The target is putative xanthine dehydrogenase subunit A, from bacteria.

Target sequence: MTETETHSDDNVLAQASAWADAGHKVALATVIETWGSAPRPVGSQLAIREDATFVGSVSGGCIEGDVVTRALDAIQSETPEVLEYGVADAMAWEVGLACGGKIRIYLEPLTVA

Starting binder sequence: DKEIERKLKKFLDIVRKNGFSEEVAEKLEKLLKSGDYEGFKKVTYEVVRSFSEEDMIEAMQLFHQLLMYYMNN

Computed backbone of the complex, before any changes:
Amino acid sequence: MTETETHSDDNVLAQASAWADAGHKVALATVIETWGSAPRPVGSQLAIREDATFVGSVSGGCIEGDVVTRALDAIQSETPEVLEYGVADAMAWEVGLACGGKIRIYLEPLTVA
Amino acid sequence: DKEIERKLKKFLDIVRKNGFSEEVAEKLEKLLKSGDYEGFKKVTYEVVRSFSEEDMIEAMQLFHQLLMYYMNN
Repeated sequence: MTETETHSDDNVLAQASAWADAGHKVALATVIETWGSAPRPVGSQLAIREDATFVGSVSGGCIEGDVVTRALDAIQSETPEVLEYGVADAMAWEVGLACGGKIRIYLEPLTVA
Repeated sequence: DKEIERKLKKFLDIVRKNGFSEEVAEKLEKLLKSGDYEGFKKVTYEVVRSFSEEDMIEAMQLFHQLLMYYMNN
């Protein structure tokens, strides 16, 4: 069995699109930049539905809870957002990556047609 | 599909606005239209990190809309 399930950006994007087409409110998070020992490569995606169901991964578990929370907010506000997570700034330790890297995530609520 | 062509033009205009050459913009268009979606993603991620935040947001919205369109059609 090929291992696209944990790394398959096409499957995550396709699932997000299918949920949106079915009338769910959905947000999509995409890793757009990484520094150091980031947990997931650029292009990794997480699709979040309004009931907090999600597929995919942006951090392998490090910060998904926070990303899901922000995604639910983005769905309500209908506003995209750029997020940064990492340990590069001591003042931001509460959202730091346990893995020692830094990542930048683009988060957008998906619009139905 | 006038709307999708308008979105593609806007996406490429943002790439040019943020200092990338016509060759980069043409490469992105060629990758997308030829079905090389992995190449289209790779080049897009390489350029958007240099954009202003406002332009990166707009480009990423267009990027996902273009991908969803071309991958399903």

All structures and binding effects here are model predictions, so experiments might tell a different story.

Will the target be bound less tightly after the binder swaps Y45S and M68L? Yes, far less tightly, the model predicts. In the starting binder, Tyr45 on helix 3 rests against the target's Thr30, Val42 and Gly43, while Met68 on helix 4 meets its Leu13 and Ser17. The variant has no reliable binding position. Losing the large ring is a plausible cause, though the two swaps aren't separated here. The starting design remains the template for further swaps.

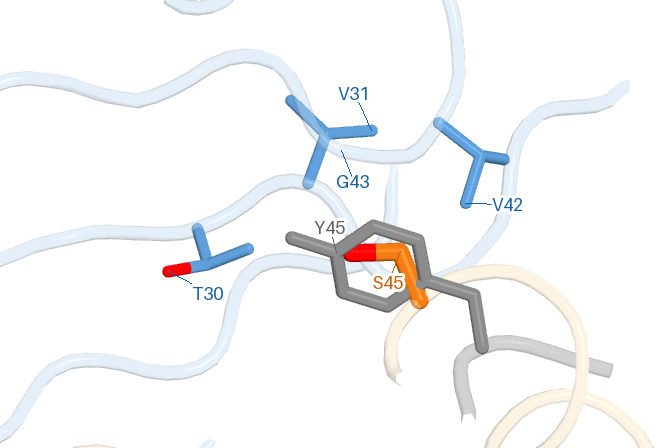
Y45S, with the old side chain in gray, the new one in orange, and target residues Thr30, Val31, Val42 and Gly43 in blue. Only one of the repeated predictions is pictured each time, with dashes for its possible hydrogen bonds; a bond that most other predictions lack is treated as absent in the text.

Do F51M and M68I rate as positive, negative or null for predicted affinity? Positive, most likely. Binder position 51, in a loop, makes no lasting contact either way. Ile68 keeps methionine's contacts with the target's Leu13 and Ser17, while the binder's Met56 slips off target Val82. A stiffer, branched hydrophobic side chain may suit position 68, but neither swap can claim the gain alone. Both go into the template.

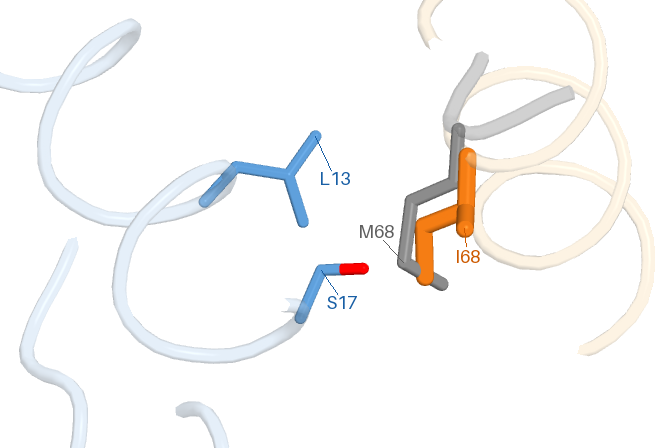
M68I beside the target's Leu13 and Ser17.

Is H64T harmful or helpful? Helpful, according to the prediction. On binder helix 4, His64 leans on the target's Leu28 and Tyr106 and hydrogen-bonds to its Glu108. Threonine gives up Leu28 and Tyr106, but keeps the hydrogen bond and nestles against Glu108. A compact polar side chain may fit beside this carboxylate more comfortably than a ring does. Thr64 joins the template.

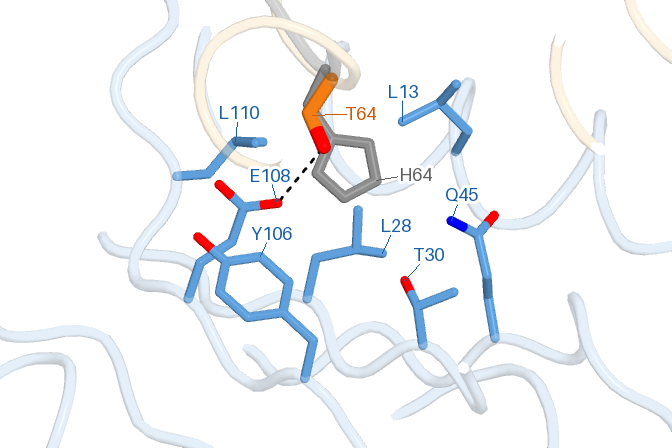
H64T among target residues Leu13, Leu28, Thr30, Gln45, Tyr106, Glu108 and Leu110.

Will the binder hold less tightly after E38D and R49K? No, it is predicted to hold about equally well. Lys49 lies against the target's Glu33 as arginine did, preserving the positive charge. The binder's Glu38 has no regular partner in this template, and Asp38 sits near the similarly negative target Asp10, with no evident net cost. Neither swap is kept.

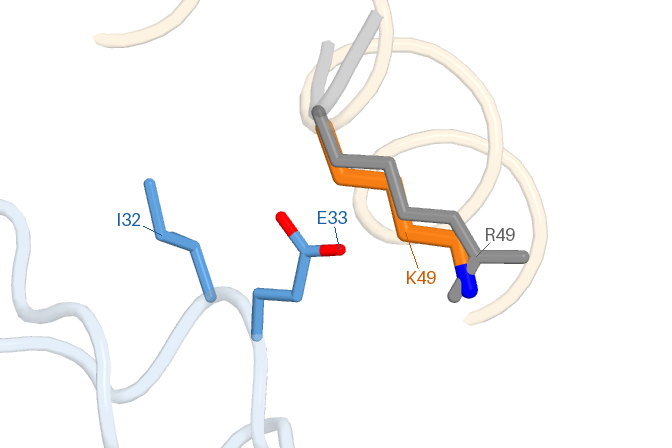
R49K next to the target's Ile32 and Glu33.

Are E38D, M60Y and I68T positive, negative or null for affinity? Strongly negative in the model. The template's Met60 touches target Tyr106, and its Ile68 covers target Leu13 and Ser17, but the variant cannot be placed with any certainty. Since E38D seemed harmless in the previous design, suspicion falls on the bulky ring at 60, the smaller and more polar threonine at 68, or both. The template stands.

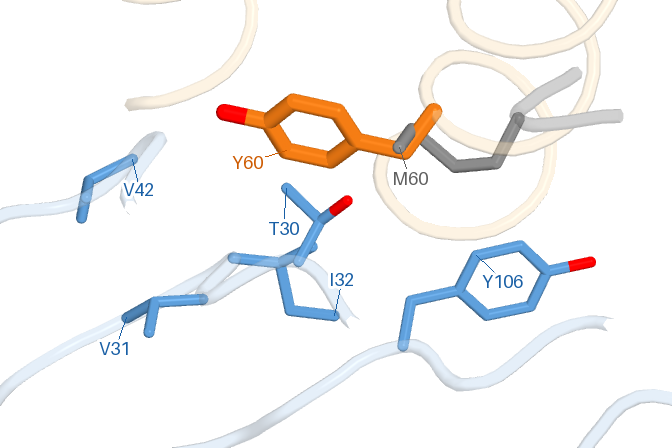
M60Y with target residues Thr30, Val31, Ile32, Val42 and Tyr106.

Do Y37R and M56F harm or help predicted binding? Neither, apparently. Arg37 forms a salt bridge to target Asp10, where tyrosine had no stable contact. Phe56 keeps methionine's hold on target Ile32 and Val82 and adds Tyr106. Elsewhere, binder Met71 picks up target Leu13 and Ala14, but binder Glu53 and Ile57 let go of target Val82 and Tyr106, respectively. The gains and losses may cancel, and the template is unchanged.

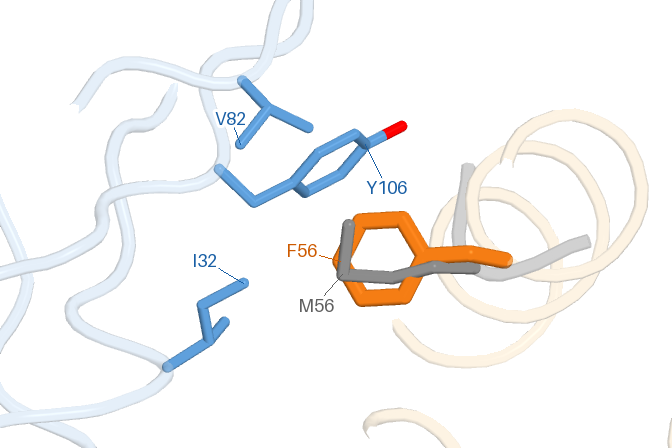
M56F near the target's Ile32, Val82 and Tyr106.

Will the grip loosen after E53I, Q61W and Q65N? Yes, it is expected to. Ile53 touches target Val82 just as glutamate did. Position 61 trades contact with target Pro80 for a backbone hydrogen bond to Tyr106, and the shorter Asn65 only grazes target Thr111, to which glutamine was hydrogen-bonded. That lost bond may contribute, despite a new one between binder Asn72 and target Ser17, but any of the swaps could be responsible. All are dropped.

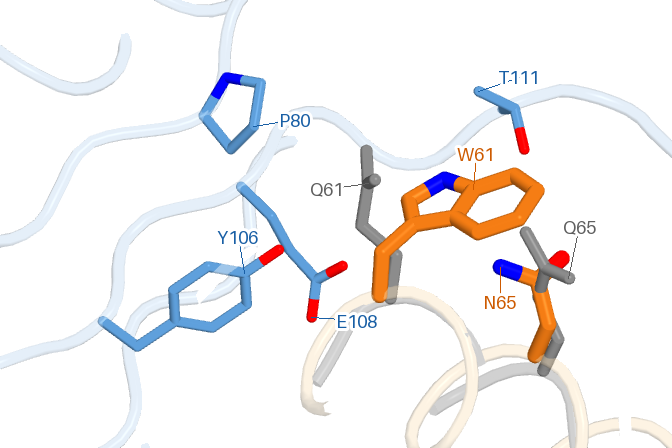
Q61W and Q65N with target residues Pro80, Tyr106, Glu108 and Thr111.

How does R49K alone rate for computed affinity? Null, most likely. Arginine and lysine both offer a long, positively charged side chain, and both rest on the target's Glu33. They seem interchangeable here, and the template keeps Arg49.

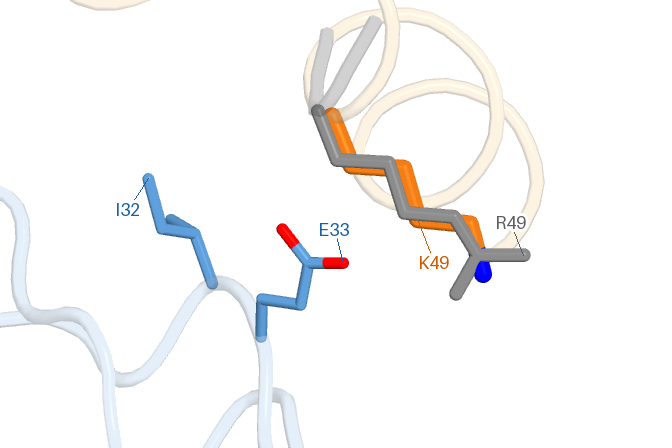
R49K alongside target residues Ile32 and Glu33.

Are S34F, M60W and Q61W harmful or helpful? Very harmful, the prediction suggests. In the template, Ser34 on helix 2 doesn't engage the target, while Met60 and Gln61 meet the target's Tyr106 and Pro80, respectively. With the swaps, no convincing complex emerges. Neighboring tryptophans may be too bulky for this stretch of helix 4, although their individual effects are unknown. Nothing is carried forward.

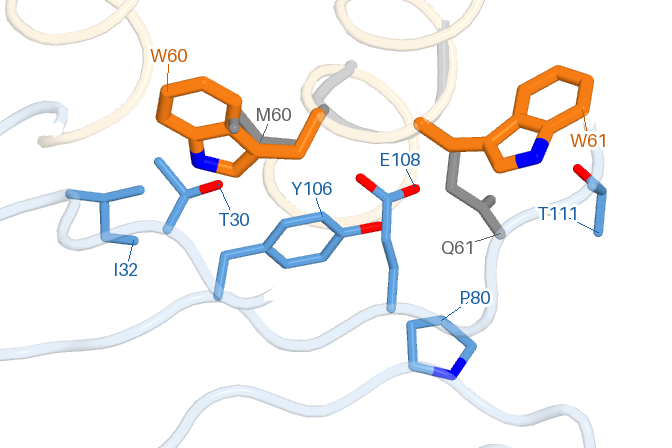
M60W and Q61W laid onto the template's pose, with target residues Thr30, Ile32, Pro80, Tyr106, Glu108 and Thr111.

Will the target be held less tightly after M60F and Q65T? Yes, much less tightly in the model. Phe60 retains methionine's contact with target Tyr106 and also reaches Thr30 and Ile32, while Thr65 loses the hydrogen bond to target Thr111. Touching more residues need not mean fitting better. Every design with a ring at 60 fares badly, hinting that flexible methionine suits the space, though each carries other swaps too. The template stays.

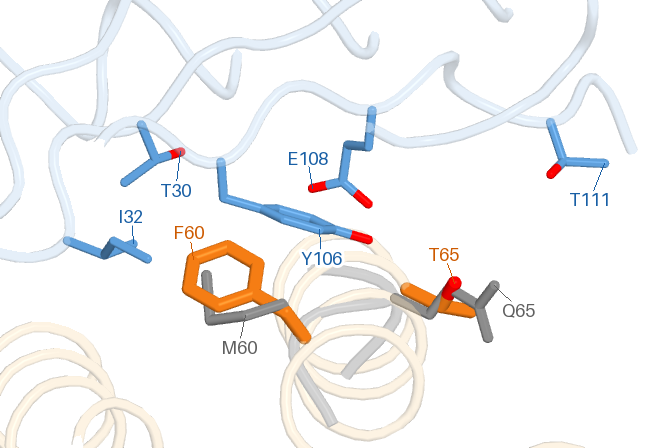
M60F and Q65T with the target's Thr30, Ile32, Tyr106, Glu108 and Thr111.

Is Y45N positive, negative or null for predicted affinity? Sharply negative, most likely. Tyr45 spreads across the target's Thr30, Val42 and Gly43, and with asparagine there, the model finds no dependable way to seat the binder. This time the swap stands alone, so the loss belongs to position 45. A small amide presumably cannot cover this patch as a broad ring does. Tyr45 is retained.

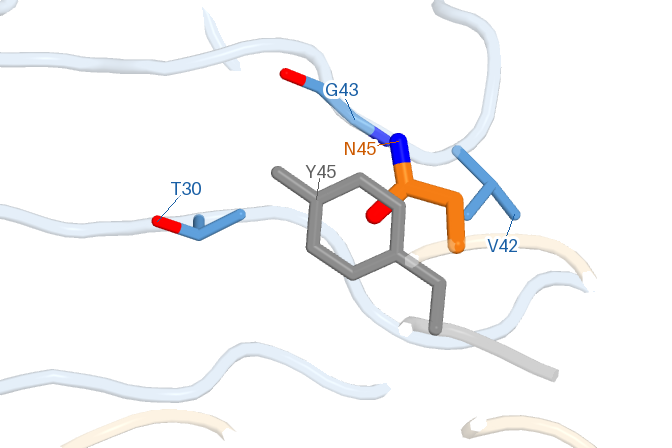
Y45N facing target residues Thr30, Val42 and Gly43.

Does Y37F hurt or help? Neither, going by the prediction. Removing the hydroxyl leaves binder position 37 as it was, without a consistent target partner. The binder's Met71 gains a contact with target Leu13, to no apparent benefit, and the swap is left out.

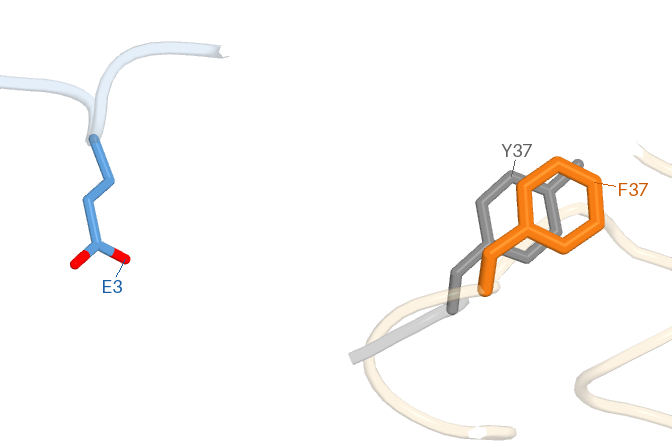
Y37F with the target's Glu3.

Will binding be weaker after R49K, M56T and A59H? No, it is predicted to be tighter. Lys49 stays on target Glu33, Thr56 keeps target Val82 but gives up methionine's contact with Ile32, and position 59 has no persistent contact before or after. R49K alone made little difference, which points toward the other swaps or the combination, but the contacts don't explain the gain. All three enter the template.

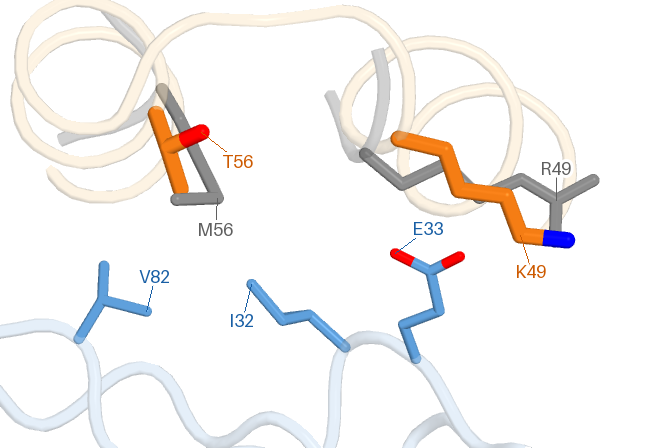
M56T and R49K with target residues Ile32, Glu33 and Val82.

Does G39A count as positive, negative or null for modelled affinity? Null, most likely. Alanine generally favors a helix more than glycine does, but at this spot on binder helix 3 neither residue holds on to the target. The template keeps its glycine.

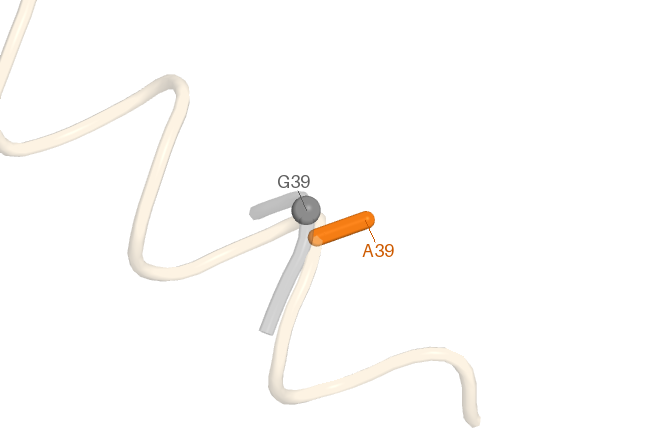
G39A, with no target residue close enough to draw.

Are K10R, S50T and F63A harmful or helpful to predicted binding? Neither, it seems. These positions, on binder helices 1, 3 and 4, make no sustained target contact in either form, which may be why even losing a phenyl ring is tolerated. Binder Met71 again picks up target Leu13 without an overall gain. The swaps are set aside.

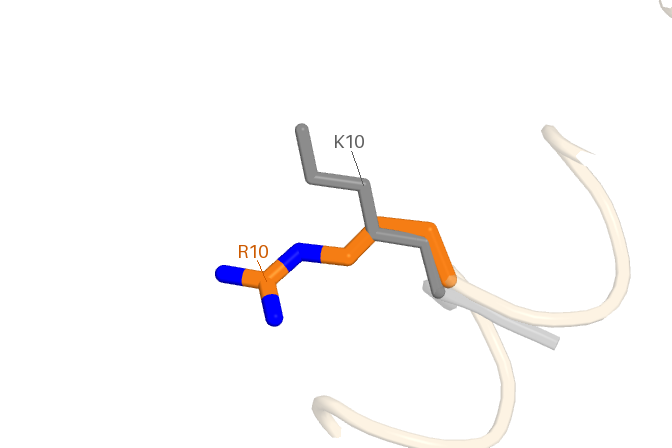
K10R, with no target residue within drawing range.

Will the target be bound less tightly after K7H, Y45W and T64N? Yes, far less tightly, by the model's estimate. Binder position 7 stays out of the interface. Trp45 still covers target Thr30, Val42 and Gly43, but misses Ile32, which Tyr45 reaches in this template. Asn64 keeps the hydrogen bond to target Glu108 without threonine's close packing. Shape may therefore matter at either site, beyond having a ring or a hydrogen bond. The template is unchanged.

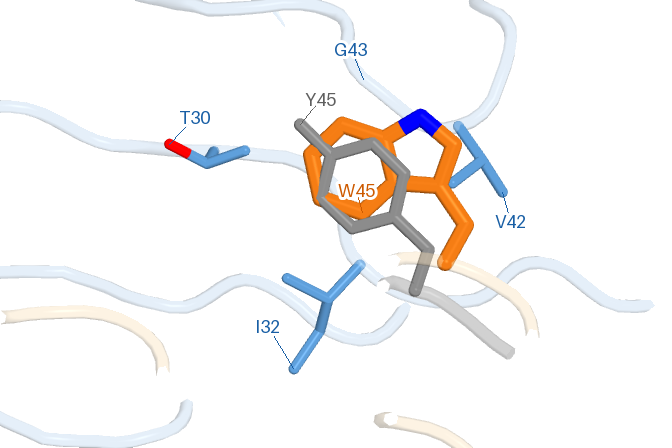
Y45W against the target's Thr30, Ile32, Val42 and Gly43.

How do S21P and E38D rate for predicted affinity? Null, in all likelihood. Binder position 21 is in a loop and has no regular target contact as serine or proline. In this template Glu38 lies near target Asp10, and aspartate leaves that pairing of negative charges in place. Neither swap is adopted.

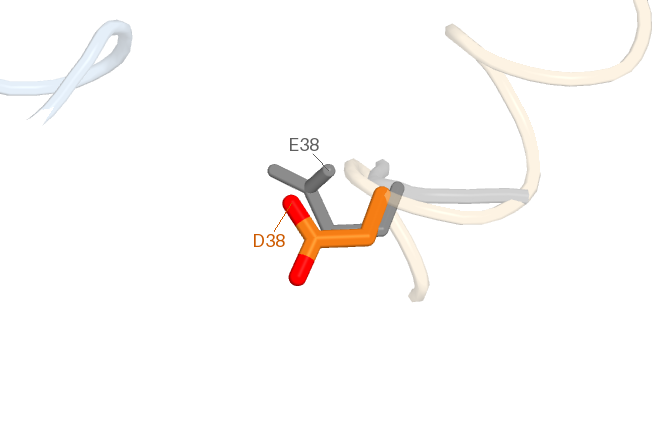
E38D, with no target residue near enough to be shown.

Do Y45I, I57R and Q61K harm or help? They do great harm, the model suggests. The template's Tyr45 covers the target patch around Val42, its Ile57 rests on target Pro80 and Tyr106, and both Ile57 and Gln61 make backbone hydrogen bonds with that tyrosine. The variant has no trustworthy docked arrangement. Removing the ring, placing long charged side chains by a largely nonpolar surface, or both could be responsible. These swaps are discarded.

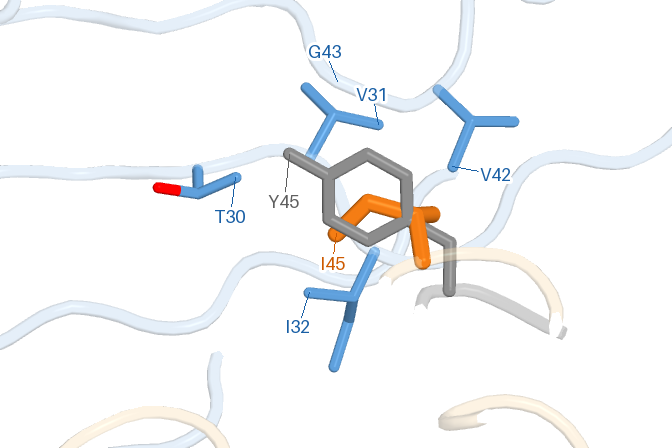
Y45I with target residues Thr30, Val31, Ile32, Val42 and Gly43.

The best design overall carries R49K, F51M, M56T, A59H, H64T and M68I. It is predicted to bind far better than the starting design, with a confidently modelled interface.

Final binder sequence: DKEIERKLKKFLDIVRKNGFSEEVAEKLEKLLKSGDYEGFKKVTYEVVKSMSEEDTIEHMQLFTQLLIYYMNN

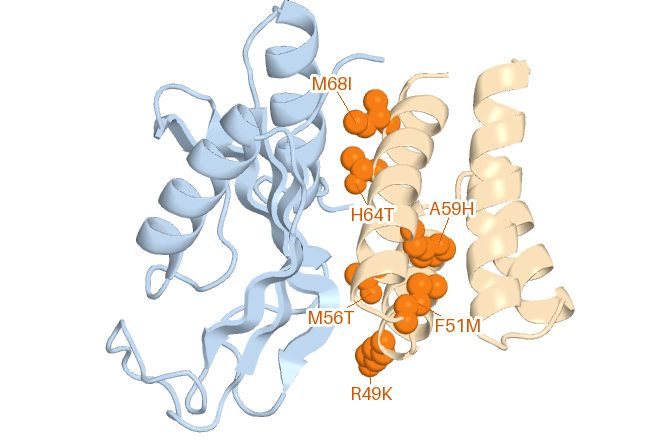
The whole final complex, with the target in pale blue, the binder in pale orange, and side chains that differ from the start as orange spheres.

For this target, the predictions favor an interface carried by binder helices 3 and 4. The clearest preferences, each backed by a lone swap, are tyrosine at 45, lying across the target's Thr30, Ile32, Val42 and Gly43, and compact threonine at 64, both packing against and hydrogen-bonding to target Glu108.

With less direct support, they favor hydrophobic side chains along helix 4: isoleucine at 57 by target Pro80 and Tyr106, flexible methionine at 60 by target Ile32 and Tyr106, and leucine at 67 and isoleucine at 68 by target Leu13. Threonine is enough at 56 beside target Val82, either lysine or arginine serves at 49 beside target Glu33, and the glutamines at 61 and 65 seem worth keeping.

The predictions argue against replacing the binder's Tyr45 and, from combined swaps only, against aromatic rings at 60, tryptophan at 61, or positive charges at 57 and 61. Designs that change only positions outside the interface are expected to bind much as before.